Substitutions in a minibinder against an HTH deoR-type domain

The target is an HTH deoR-type domain-containing protein from Bacteroidota.

Target sequence: MKNKITMDYITYSEKLNYLLEMIEKEQLLSLKQASEKFDCSERTIRRMINMLREQGYQIKYSRKNMIYFIEKSKRTKFGLSSM

Starting binder sequence: SLLRLLRRVRAQFDSLPEPLQEEVISLLKFIGETIRDYIQNGGSEAQAMREVRWSMEFIESILN

Predicted complex (target, then binder):
Amino acid sequence: MKNKITMDYITYSEKLNYLLEMIEKEQLLSLKQASEKFDCSERTIRRMINMLREQGYQIKYSRKNMIYFIEKSKRTKFGLSSM
Amino acid sequence: SLLRLLRRVRAQFDSLPEPLQEEVISLLKFIGETIRDYIQNGGSEAQAMREVRWSMEFIESILN
């Protein structure tokens, strides 16, 4: 069909930031959704998710909510030795 | 292992809601493409295995 919305003028870096934002806001339901939104292959979306995971984002999938999300780190507990 | 995961997929797939079925198929496609790319083009085995493992982790979350 004609008139599909494309992200041709958005750089790869900006697409990566948008993908991260979608995941942080719990708006990413499927990798196909991202592929269509950014007008790129699912392989490219897979690579972008792998890159975000390498940057330290703990991207997980919730079967209950049917959505990708970022799990917060529990490395530092509040209270015992600080303050 | 991948083989254990594929047996679980076969056993549970028909009982998943359609959105989850579609996501499992997409993730299995990613696994296959990652393996094929490594076999055909070489590159980093560690990176390929990491990508396969992460995709399997997502599938396991869907099945559990």

All structures here are computed models, and the effects on binding are predicted from them rather than measured.

The first variant is E23->I. E23, on the binder's second helix, lies against target S30 and Y68 and hydrogen-bonds to Y68 and the backbone of L31. The result is a large predicted loss. The isoleucine variant cannot be placed on the target with confidence, probably because a hydrocarbon side chain leaves those polar groups without a partner.

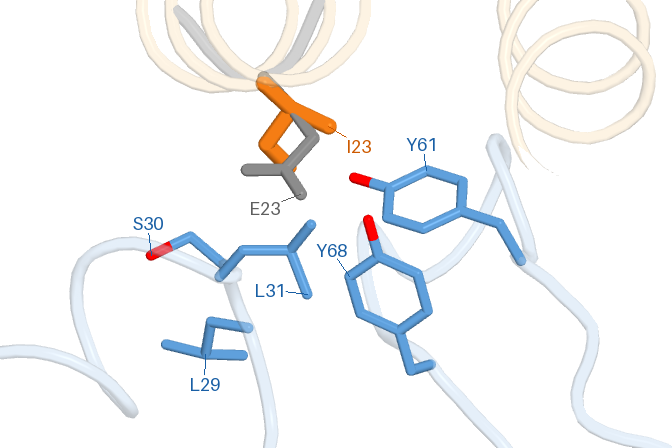
E23->I is laid onto the earlier pose, with the old side chain gray, the new one orange, and target residues including S30, L31 and Y68 blue. These views use one predicted model apiece and draw its polar contacts as dashes; the text counts only contacts that most of the models share.

E51->N alters the binder's third helix, where the glutamate forms salt bridges with target R46 and R47 and rests against N50. This variant ranks far worse than the start and has no reliable bound model. Asparagine is both shorter and uncharged, so the result alone cannot tell us whether the salt bridges matter.

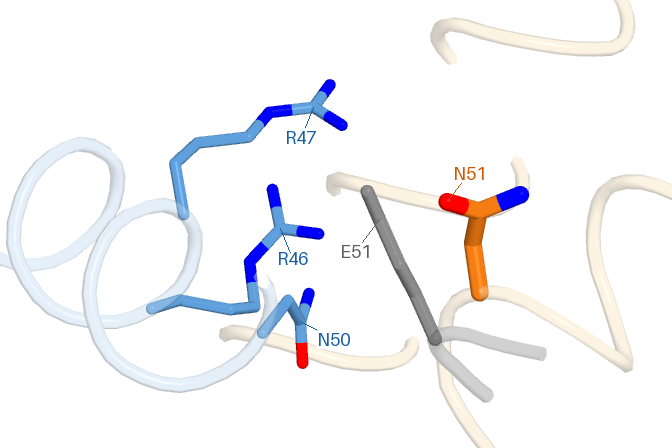
E51->N is overlaid on the earlier pose beside target R46, R47 and N50.

L20->S replaces a leucine near the beginning of the second helix that packs against target Y61 and M66. The predicted loss is large, and the binder's position becomes uncertain. Serine is presumably too small and polar to cover the greasy surface offered by a tyrosine ring and a methionine.

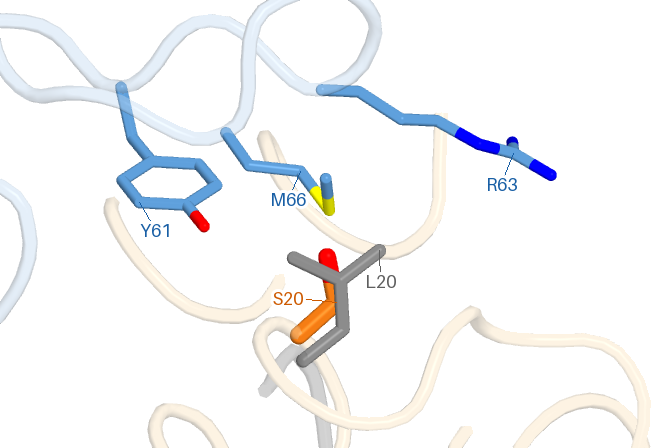
L20->S is shown with target Y61, R63 and M66.

E23->A trims the glutamate that hydrogen-bonds to target Y68 and the L31 backbone down to a methyl group. It ranks far worse, with no dependable placement. Since a small side chain fares as badly as isoleucine, losing the carboxylate is a likelier explanation than crowding.

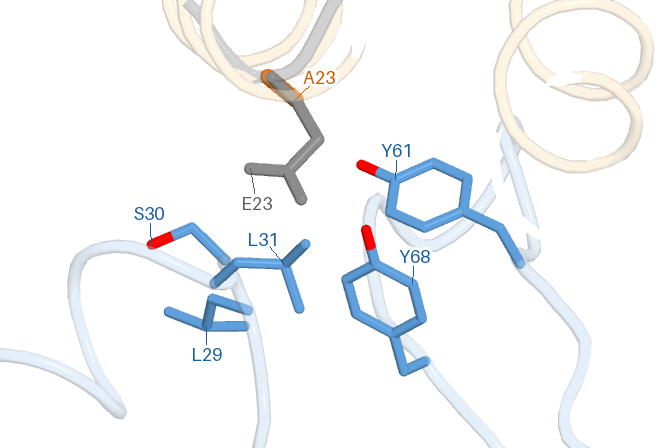
E23->A is laid onto the earlier pose near target S30, L31 and Y68.

L27->E + E57->M changes both interface helices. Binder L27 only grazes target L31 and Y68, while binder E57 forms a salt bridge with target R53. Together the substitutions give a large predicted loss and no trustworthy complex. Placing a charge near hydrophobic groups could be costly, as could removing the salt bridge, but the effects cannot be separated.

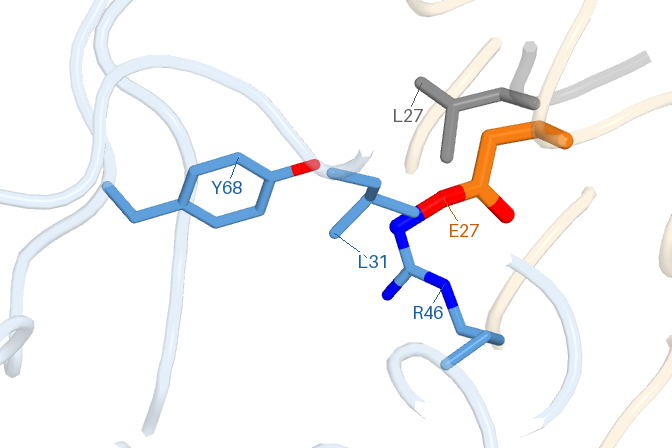
The L27->E substitution is shown with target L31, R46 and Y68.

E51->A, still made on the starting design, removes the side chain that pairs with target R46 and R47 and touches N50. It ranks better and becomes the best design so far. Alanine merely brushes N50. Elsewhere, binder L20 picks up target R63 and binder S26 hydrogen-bonds to target R46, while binder P17 leaves target M66. The glutamate's salt bridges are evidently dispensable, and a small residue may let the helices settle more favorably than either glutamate or asparagine does.

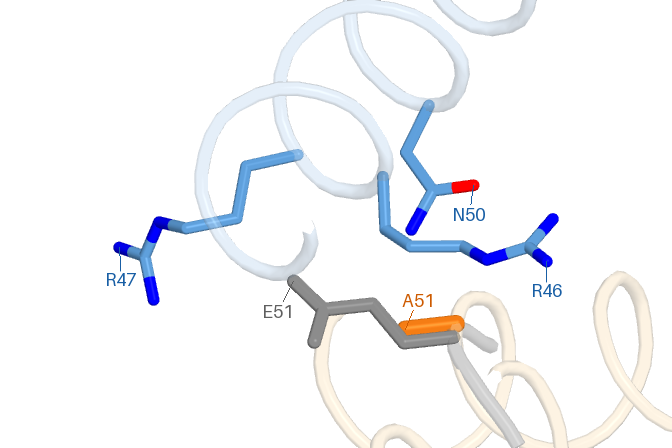
E51->A is shown with target R46, R47 and N50.

With A51 carried forward, F30->Y adds a hydroxyl to a second-helix ring that now lies against target R43, R46 and R47. A large predicted loss follows. Of those contacts, the tyrosine keeps only R46, and it makes no hydrogen bond to the target. The hydroxyl may be displacing the ring without earning anything in return.

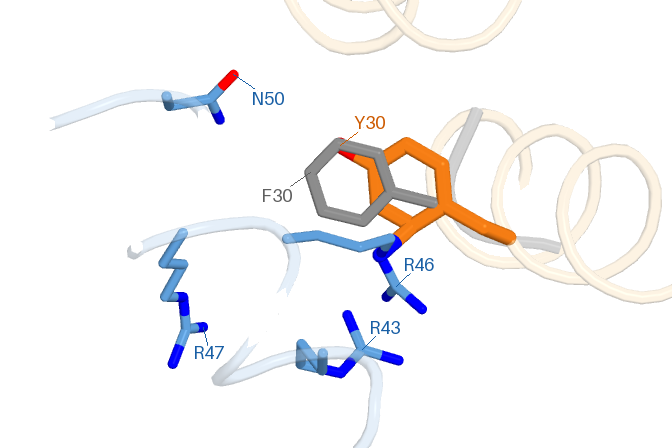
F30->Y is shown among target R43, R46, R47 and N50.

A51->D puts a short acid where alanine lightly touches target N50. This ranks far worse than the best design so far. The aspartate hydrogen-bonds to N50 but finds no salt bridge. Binder P17 regains target M66, while binder P19 loses it and binder L20 loses target R63. An unpaired charge and a shift in packing plausibly outweigh the new hydrogen bond.

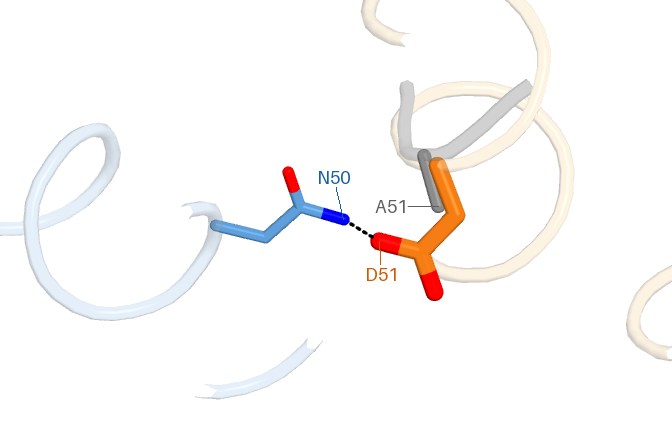
A51->D is shown beside target N50.

F30->Y + F58->I changes the ring lying on target R43, R46 and R47 together with a third-helix ring that contacts target I49, I59, K60 and Y68. The pair brings a large predicted gain, and both substitutions join A51 in the best design so far. Y30 stays on target R46 and now hydrogen-bonds to N50, while I58 sits against target K60, Y61 and Y68. Binder W54 reaches target I49 and hydrogen-bonds to the backbone of I59. Target R46 gives up its contacts with binder E23, S26 and L27 and forms a salt bridge with binder E33.

Because F30->Y alone ranks far worse in the same background, I58 makes the difference when tyrosine is present, although it is never tested alone. The smaller side chain probably makes room for W54 and lets the whole interface reseat.

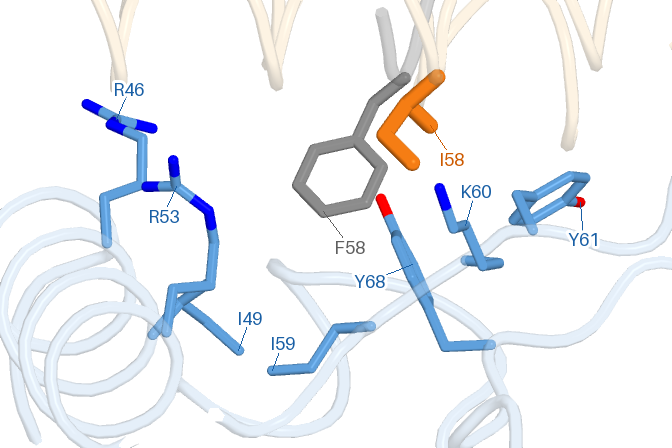
The F58->I substitution is shown with target residues including I49, I59, K60, Y61 and Y68.

W54->D replaces that tryptophan, which now contacts target I49, R53, I59 and Y68 as well as bonding to the I59 backbone. The variant ranks far worse, and no convincing bound arrangement emerges. Even with R53 nearby, aspartate seems unable to stand in for an indole, which supplies both a broad nonpolar face and a hydrogen-bond donor.

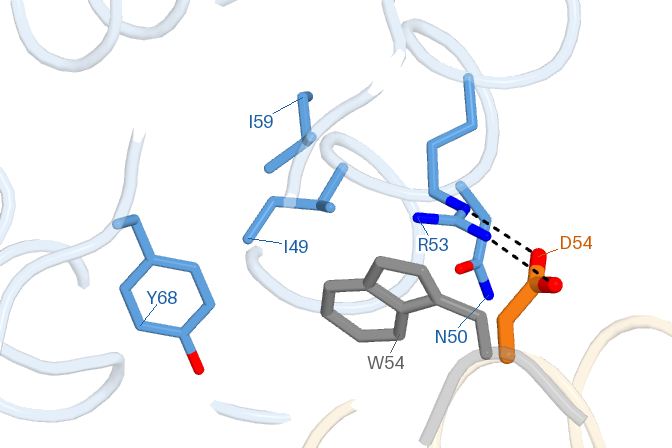
W54->D is shown with target I49, N50, R53, I59 and Y68.

Y30->H exchanges the tyrosine that leans on target R46 and hydrogen-bonds to N50 for a smaller, more polar ring. The prediction is a large loss, with the binding geometry left unresolved. Histidine can form hydrogen bonds, but it may lack the reach or the hydrophobic surface needed here.

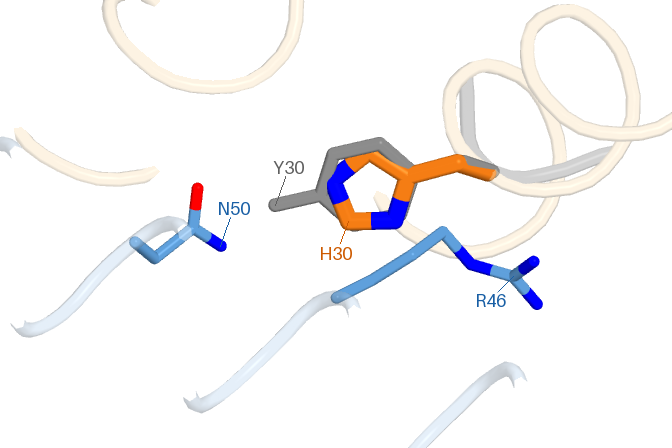
Y30->H is overlaid on the earlier pose beside target R46 and N50.

I62->F enlarges a residue near the binder's C terminus that packs against target Y61 and hydrogen-bonds through its backbone to R63. It ranks worse. Phenylalanine preserves both interactions and binder Y30 gains packing against target N50, but binder I58 loses target Y68. The rigid ring may nudge the end of the helix out of its preferred fit.

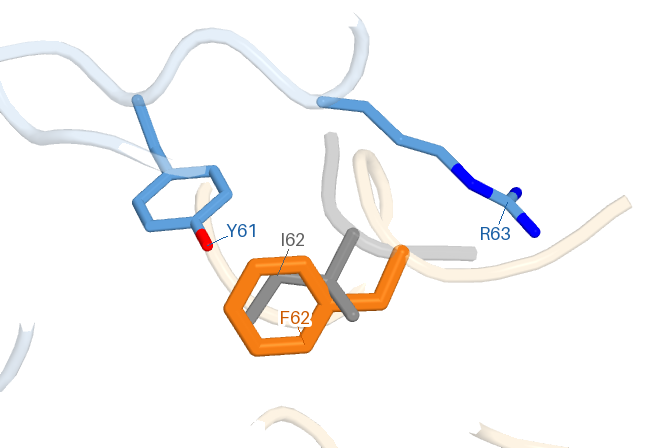
I62->F is shown with target Y61 and R63.

L20->I swaps the leucine touching target Y61, R63 and M66 for its isomer. Conservative as that looks, the predicted loss is large. Isoleucine retains Y61 and M66 but no longer contacts R63. Branching closer to the backbone may fit this site poorly, though so modest a change in contacts does not fully explain the size of the loss.

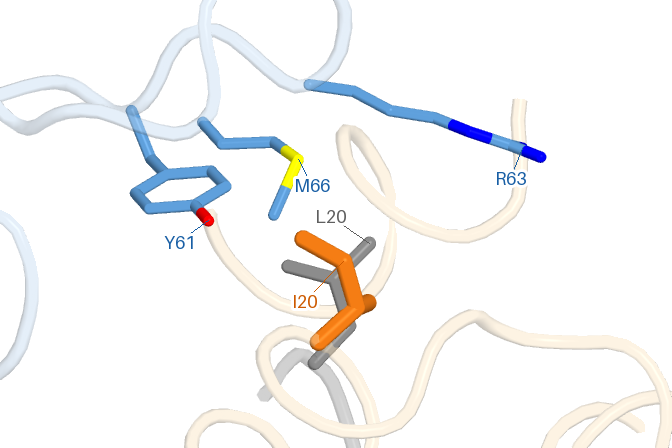
L20->I is shown with target Y61, R63 and M66.

I62->M puts a flexible chain in place of the isoleucine that rests on target Y61 and bonds through its backbone to R63. The ranking is essentially unchanged, so I62 stays. Methionine makes the same contacts, and binder S26 gains a hydrogen bond to target R46. This position appears to accommodate an aliphatic chain more readily than an aromatic ring.

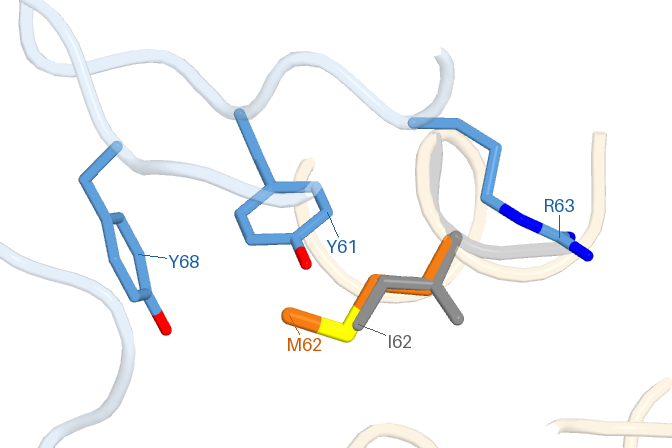
I62->M is shown with target Y61, R63 and Y68.

A51->D is now made in the design carrying Y30 and I58, where the alanine sits just within reach of target N50 and R53. Here it gives a predicted gain and becomes the best design so far. Aspartate packs against and hydrogen-bonds to N50 and forms a salt bridge with R53, although binder R50 loses its salt bridge with target E54. The earlier aspartate variant lacks the pairing with R53, which suggests that the reseated interface has brought a partner within range of this short acid.

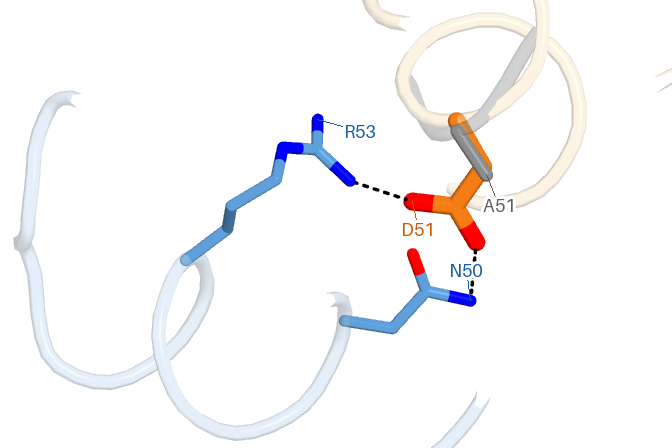
A51->D is shown with target N50 and R53.

With D51 retained, L20->E + S61->G alters the leucine on target Y61, R63 and M66 and a third-helix serine that only skims target Y61 and R63. The combination ranks far worse. E20 forms a salt bridge with R63 but abandons Y61 and M66, G61 has only a glancing contact with R63, and binder I58 loses target K60 and Y68. Lost hydrophobic packing would agree with the serine result at position 20, but glycine may also loosen the helix, so neither substitution can be blamed alone.

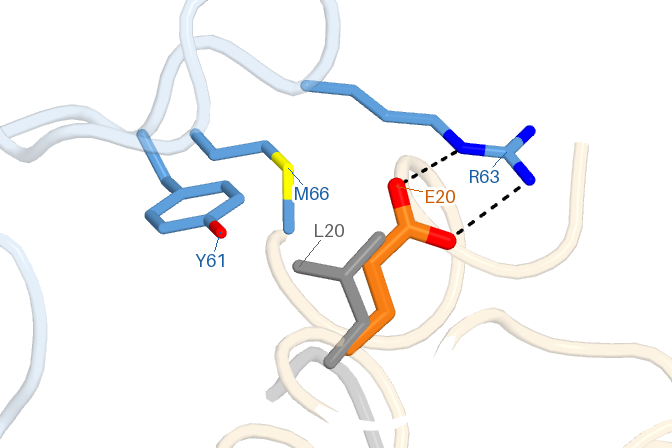
The L20->E substitution is shown with target Y61, R63 and M66.

P19->Y + Y30->F replaces the second-helix proline touching target M66 and removes the hydroxyl from the tyrosine that lies on target R46 and bonds to N50. The variant ranks about level with the best design so far and is not kept. Y19 still touches M66. F30 loses the hydrogen bond but packs against target L31, E42, I45 and R46, and binder L27 gains contact with target L31. New packing may compensate for the lost bond, or the two substitutions may offset each other.

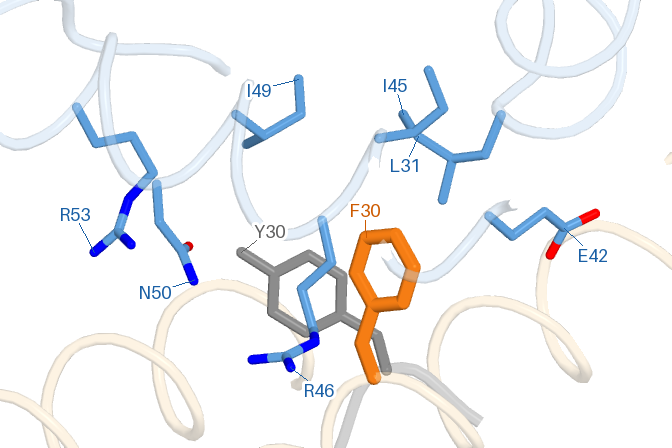
The Y30->F substitution is shown with target residues including L31, E42, I45, R46 and N50.

The best design overall carries F30->Y + E51->D + F58->I, with position 51 reached by way of alanine. It ranks far better than the start, and its interface is predicted with confidence.

Final binder sequence: SLLRLLRRVRAQFDSLPEPLQEEVISLLKYIGETIRDYIQNGGSEAQAMRDVRWSMEIIESILN

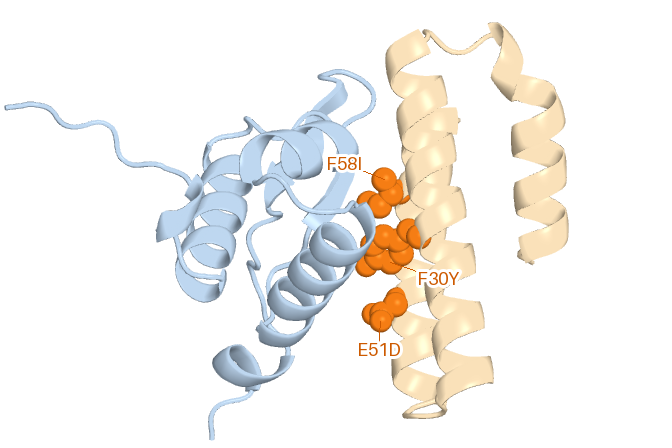
The final complex is shown with the target pale blue, the binder pale orange, and the side chains that differ from the start as orange spheres.

The predictions favor a binder that covers the target's surface around I49, Y61, M66 and Y68 with closely fitted hydrophobic side chains. On the binder, that means leucine at 20, tryptophan at 54, isoleucine at 58 (at least alongside Y30), and isoleucine or methionine at 62. Shape appears to matter as well as hydrophobicity, since isoleucine at 20 and phenylalanine at 62 both rank worse. Small polar or acidic replacements at 20 and 54 are best avoided.

Among the polar contacts, the predictions favor keeping glutamate at binder position 23, where it bonds to target Y68 and the L31 backbone and neither nonpolar replacement is tolerated. Binder E33 and D37 meet the basic patch of target R43 and R46 in the final model, though neither is tested by substitution. Binder position 30 suits tyrosine that can reach target N50, or phenylalanine, but not histidine. Position 51 favors alanine unless an aspartate can pair with target R53. At both 30 and 51, a polar group seems worth adding only when the surrounding packing brings its partner within reach.